Q: What surface of the target does this minibinder cover?

A: The target is a peptidase M15B domain-containing protein from Candidatus Gottesmanbacteria. The binder's two helices and tail lie across strands and loops rich in aromatic side chains, with acidic residues along one edge. Every structure and binding effect here is computed, and however plausible, none is measured.

Q: Here is the target: MGLSLQMPKPRYLKDTSLCTQSTMYPFYNSSFVPPDLSNLNNALGNEFWVYNANIKYNTCLASDLKKMLKYIVSNYDCEPFVAYGYRSYAEQEGLWRGKNCDTNPNCGVAPPGKSLHQAGIAVDLFCAVLSGGDLINFYNIPDAFTGREKNFNFHRPLPGDPPHYNGL

And the starting binder: MRKRSAEEAELFEEQAEKLLPFLVKRMRRRGDPVTPAQIRRIRKQLRKAIDEMFDEFMDGLPPQ

This is the structural model for those sequences.
Amino acid sequence: MGLSLQMPKPRYLKDTSLCTQSTMYPFYNSSFVPPDLSNLNNALGNEFWVYNANIKYNTCLASDLKKMLKYIVSNYDCEPFVAYGYRSYAEQEGLWRGKNCDTNPNCGVAPPGKSLHQAGIAVDLFCAVLSGGDLINFYNIPDAFTGREKNFNFHRPLPGDPPHYNGL
Amino acid sequence: MRKRSAEEAELFEEQAEKLLPFLVKRMRRRGDPVTPAQIRRIRKQLRKAIDEMFDEFMDGLPPQ
């Protein structure tokens, strides 16, 4: 009875909030596709590498993502890139199976239907780092940036998944 | 690290070529030397890093 009174109201931004009004659910069925996805390479103006050229992301949040990535480039020893954005139920299911999550409950992958990647608001970000002219590795975005993502309307909701950022 | 098909290896090469210009741009901004030998070295390092990222983070998804 009281649980329905505790549910948060949908969040609307003015004219741009229509892009995000349908995304925050506890479960997404296998056919759910969020509205208003855009090609992320195009939305970022091809100024950042996106691993897969066909990756899509929420149209309204892509501008904030671009600003955040530009800030990271300018202020840290980090070339940021996007490993993933929108993921369909089927893609999440493939990842779940590829990580053997049915037999390993701590596989680090959300179950199909429970990933905010299917909501179109999550991105996975990594950092390509150079030292002495060599690529050392791909790393998480530097710890010194932690907390500053909020200035761009992003947050890191998953302590166990450091590359993962959510818009809103 | 699992064995890679010829198709997967080609896709990882494509992705390394896409990320390479961004790293070269960063090298130039930092004043690092950018020579043909260094570019070849970075490209090889990128292919390996992408393979490891896919193996660790994206296993179960098609490489794209």

What happens when the binder takes R26N, Q38Y and F57R together?

A: R26, in the first helix, forms salt bridges with the target's D77 and E79. In the second helix, Q38 hydrogen-bonds to the backbone of target G133, and F57 rests against target D124 and F126. The variant ranks far worse, with no reliable placement on the target. Losing both charge pairing and aromatic contact may explain it, but no substitution can be singled out.

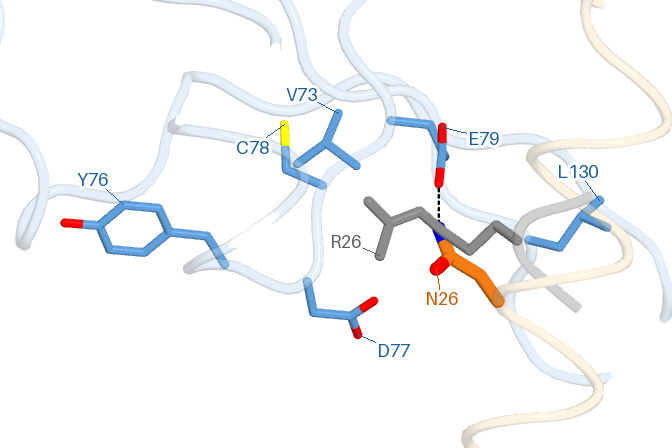
R26N near target D77 and E79, with the old side chain gray, the new one orange and target residues blue. Throughout, dashed lines are the polar contacts of just the one model drawn; the text follows the consensus of the predictions, so the two can differ.

Q: What about F12L, L46R and Q64R?

A: F12 in the first helix grazes target Y51, L46 in the second meets target L135 and F138, and the terminal Q64 touches target N52. The combination is computed to be highly unfavorable, and its binding mode is uncertain. A charge against the hydrophobic L135 and F138 is one possible cause.

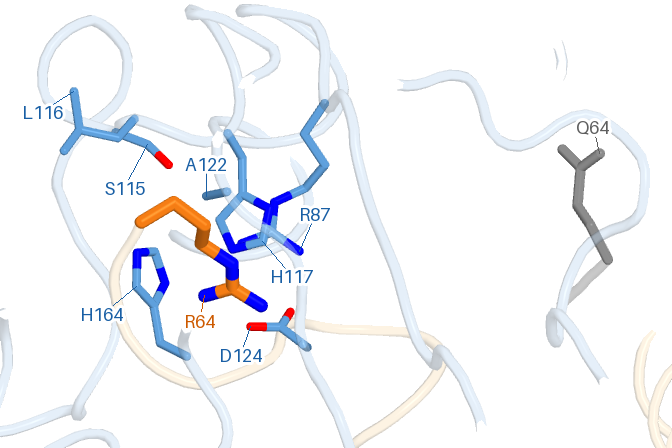
Q64R laid onto the earlier design's pose, near target R87, H117 and D124.

Q: And M53R alone?

A: M53, in the second helix, nestles among the target's Y51, F81, F126 and F138. The substitution is expected to reduce affinity. Arginine touches F138 and hydrogen-bonds to its backbone but leaves the other rings, which probably suit an uncharged, flexible side chain better.

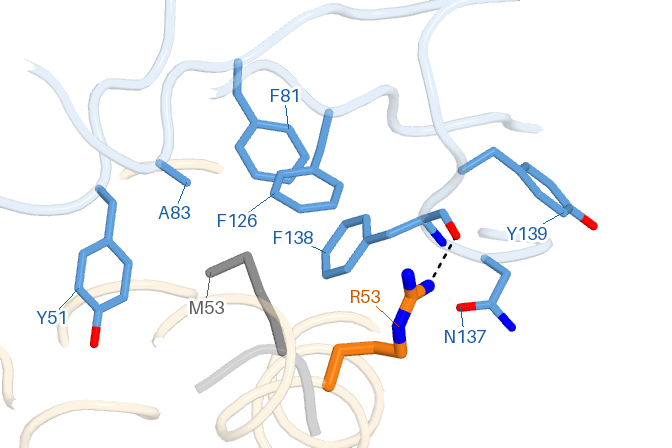
M53R among target Y51, F81, F126 and F138.

Q: How does K18I fare?

A: K18, in the first helix, only brushes target W49 and A53. This variant ranks worse. Isoleucine finds no lasting partner, while binder L46 loses target F138 and binder L61 loses target Y84. The local contacts don't explain those losses.

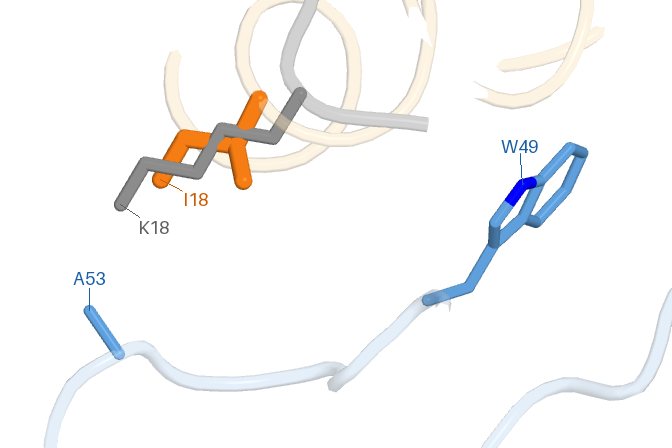
K18I beside target W49 and A53.

Q: What does R26V do?

A: Besides its salt bridges, R26 hydrogen-bonds to the target backbone at V73 and C78. The variant is expected to be a weaker binder. Valine touches target E79 and L130, but apparently that does not replace the polar bonds in this setting. Binder M27 also loses L130.

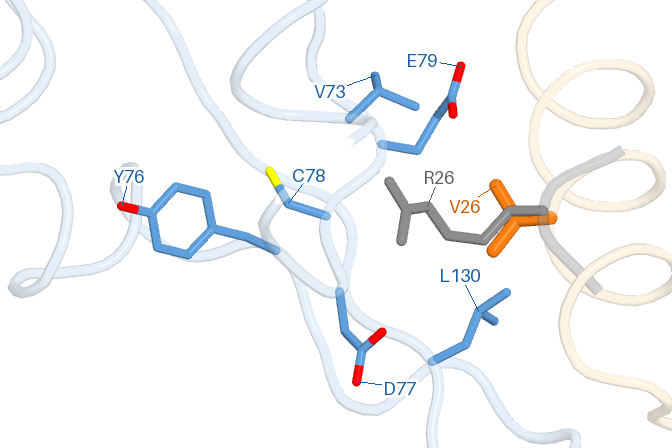
R26V near target V73, D77, C78, E79 and L130.

Q: And Q64A?

A: Q64 ends the tail, against target N52. Trimming it is expected to help, and this variant becomes the working design. Alanine only skims target Y51 and N52, but the backbone of binder P63 now hydrogen-bonds to Y51, and binder L61 reaches target R87. A small terminal residue may let the tail settle.

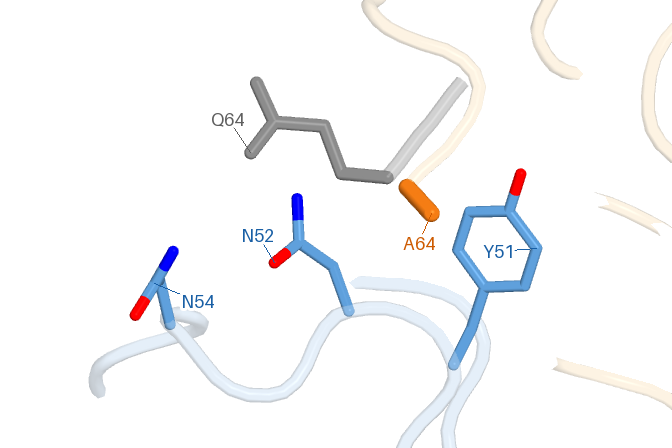
Q64A beside target Y51 and N52.

Q: What comes of F54L?

A: In the working design, F54 of the second helix has only glancing contact with target Y51. The substitution is computed to be unfavorable. Leucine does lean on Y51, but binder M58 loses that ring, and binder R29 loses a salt bridge to target E79. These indirect costs may outweigh the gain.

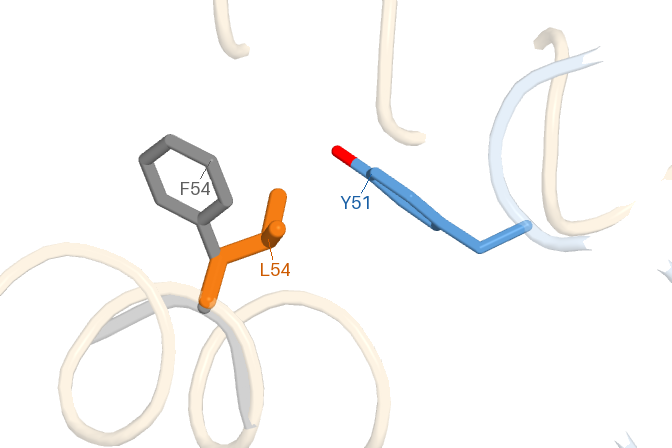
F54L next to target Y51.

Q: How about M53S?

A: This replaces the methionine in the target's aromatic cluster, and it is expected to hurt. Serine scarcely reaches target F138, and the binder shifts position. Taken with arginine, this suggests the site needs both reach and nonpolar character.

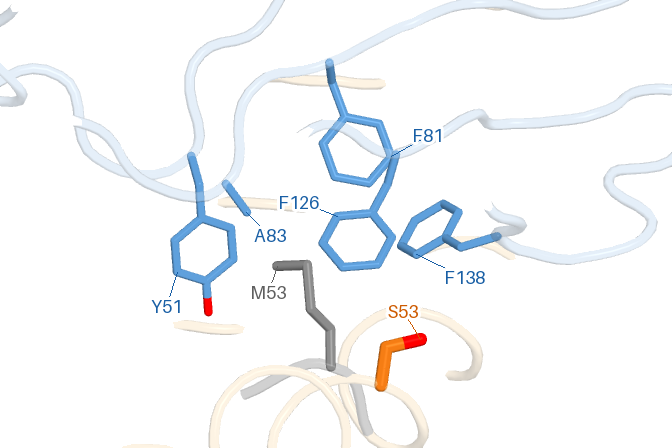
M53S among target Y51, F81, F126 and F138.

Q: What is the effect of E56N?

A: E56, in the second helix, hydrogen-bonds through its backbone to target K99. The variant ranks worse. Asparagine holds no consistent contact, the binder moves, and its M58 leaves target Y84. Since the bond came from the backbone, the cause is unclear, though glutamate's charge may favor sitting near lysine.

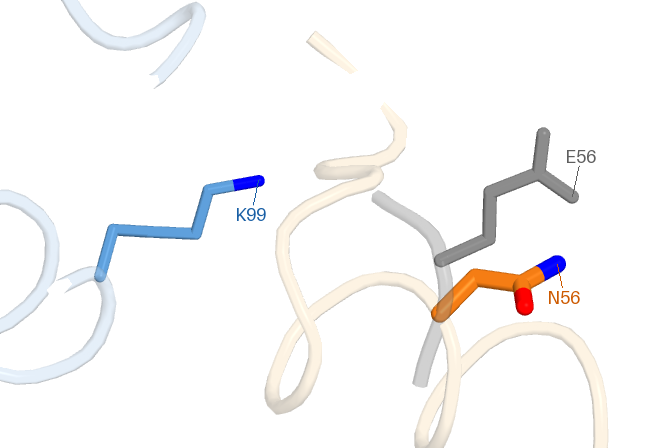
E56N near target K99.

Q: And M58F?

A: M58, just past the second helix, lies against the target's Y51, A83 and Y84. Phenylalanine is expected to enhance affinity and joins Q64A in the working design. It gives up Y51 but keeps A83 and Y84 and adds target D124 and F126. A broad, rigid ring probably fills this partly aromatic site more fully.

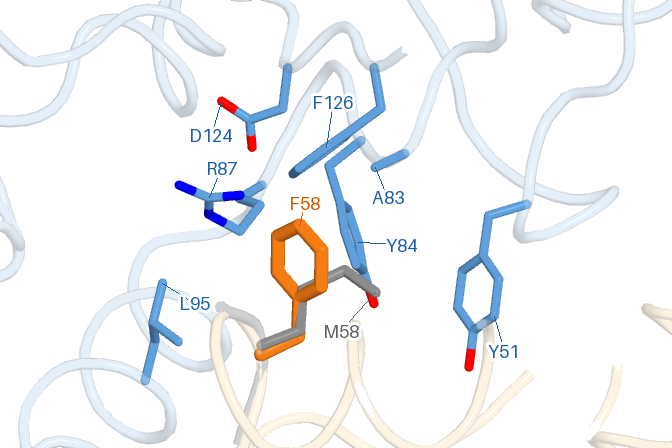
M58F among target Y51, A83, Y84, D124 and F126.

Q: What does L11F do?

A: L11, in the first helix, has no regular partner on the target. The substitution is computed to be unfavorable. The new ring reaches target Y51, but binder A64 loses its backbone hydrogen bond there, and binder F58 loses target D124 and F126. The added bulk may displace the tail.

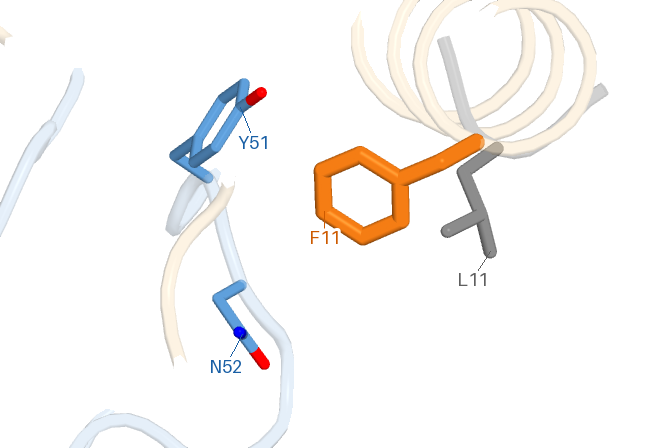
L11F near target Y51 and N52.

Q: What about I50E, F58E and A64L together?

A: I50, in the second helix, meets target W49, Y51 and F138. F58 fills the site by target Y84 and F126, and A64 sits against target Y51 and N52. This variant is expected to be a much weaker binder, and no trustworthy complex emerges. Carboxylates in largely nonpolar sites are plausibly costly, though the effects cannot be separated.

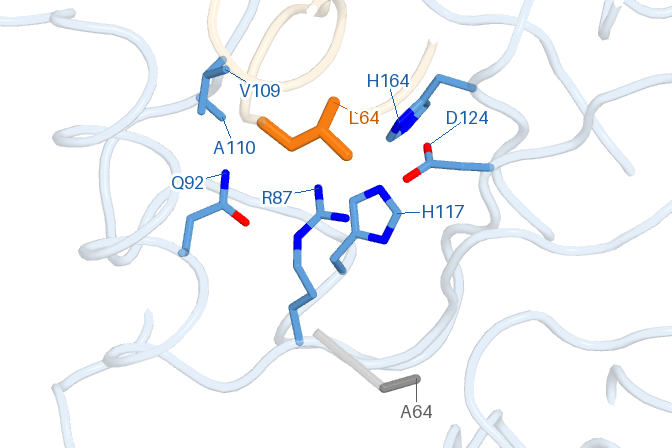
A64L laid onto the earlier design's pose, near target R87, H117 and D124.

Q: And F57D?

A: F57 now rests on target F126. Aspartate is expected to reduce affinity. It makes no persistent contact, binder M53 loses F126, and binder F58 loses target A83 and Y84. The ring at 57 seems to support its neighbors' packing.

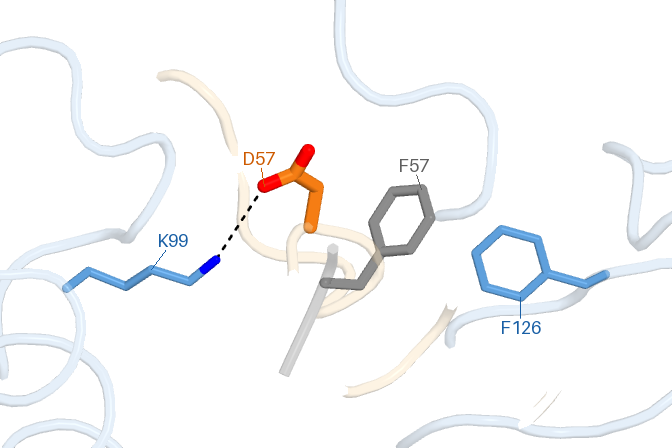
F57D near target K99 and F126.

Q: How does R30K compare?

A: R30, in the first helix, pairs with target D77, touches target L130 and hydrogen-bonds to its backbone. The variant ranks about the same and is not carried forward. Lysine keeps the salt bridge and hydrogen bond, so either positive side chain appears to serve.

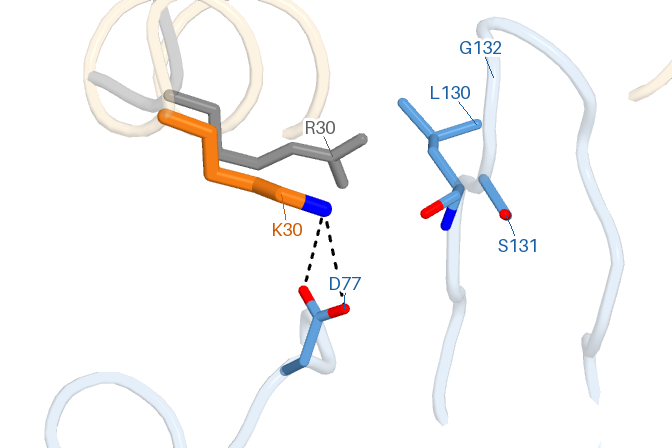
R30K beside target D77 and L130.

Q: What happens with Q15Y, L19F and F57L?

A: In the first helix, Q15 hydrogen-bonds to target W49 and the backbone of Y51, while L19 touches target W49 and F138. F57 meets target F126. Together the substitutions are expected to hurt greatly. Tyrosine stays against W49 and Y51 without the hydrogen bonds, F19 spreads to target E79, F81 and A128, and leucine keeps F126. Binder F58 loses target D124 and F126. Lost polar bonds or crowding could be responsible.

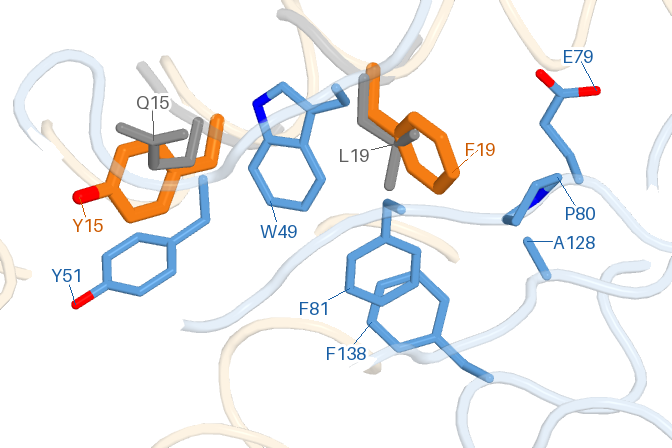
L19F and Q15Y near target W49, Y51, F81 and F138.

Q: And L19E, I42T and D59V?

A: L19 lies against target W49 and F138, I42 in the second helix touches target D134, and D59 in the tail skirts target G94, L95, G98 and K99. The variant ranks far worse, with no dependable docking arrangement. Burying glutamate against aromatic rings is a likely penalty, but it is not isolated here.

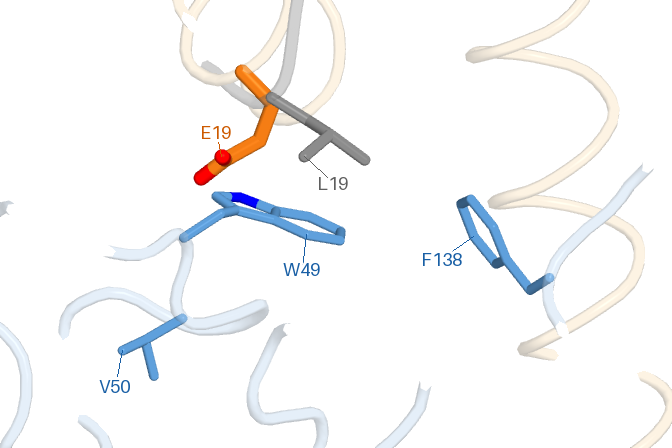
L19E laid onto the earlier design's pose, near target W49, V50 and F138.

Q: What about R26A, L46A and F54V?

A: R26 bridges to target D77 and E79, L46 contacts target L135 and F138, and F54 now leans on target Y51. The combination is computed to be favorable and becomes the working design. A26 touches E79, A46 just grazes L135, and V54 keeps Y51. Binder R29 gains a salt bridge to E79, and binder F22 reaches target N46. Smaller side chains may let the helices reseat together. None earns individual credit, especially since different substitutions at 26 and 54 ranked worse alone.

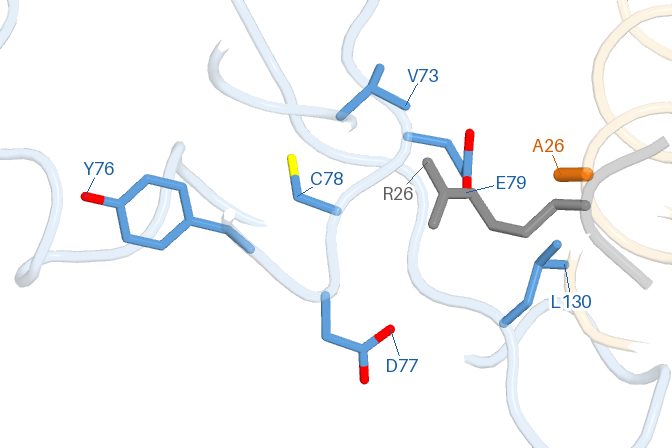
R26A near target D77, C78, E79 and L130.

Q: Which design is best overall?

A: The one carrying R26A, L46A, F54V, M58F and Q64A. It ranks far better than the start, and its interface is predicted with confidence.

Its sequence is: MRKRSAEEAELFEEQAEKLLPFLVKAMRRRGDPVTPAQIRRIRKQARKAIDEMVDEFFDGLPPA

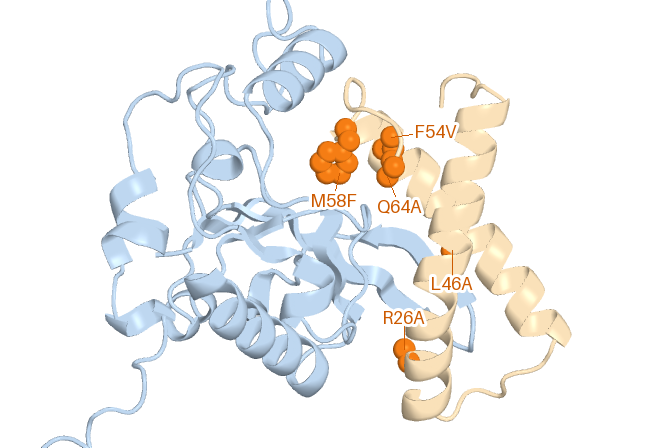
The final complex, with the target pale blue, the binder pale orange and side chains that differ from the start as orange spheres.

Q: What does this target want from a binder?

A: The predictions favor nonpolar side chains over its aromatic surface: binder L19, F22 and I50 around target W49, a long M53 among the rings, and phenylalanines at 57 and 58 by target F126. The best design also keeps Q15's hydrogen bonds, E56 near target K99 and a small residue at 64.

Along the acidic edge, they favor positive partners: binder R29 for target E79, arginine or lysine at 30 for target D77, and binder R41 for target D134. Positions 26, 46 and 54 can be smaller, at least together.

They disfavor charged or small polar residues in the aromatic patch, and extra hydrophobic bulk at peripheral positions 11 and 18. A new contact may not pay when it costs established ones elsewhere.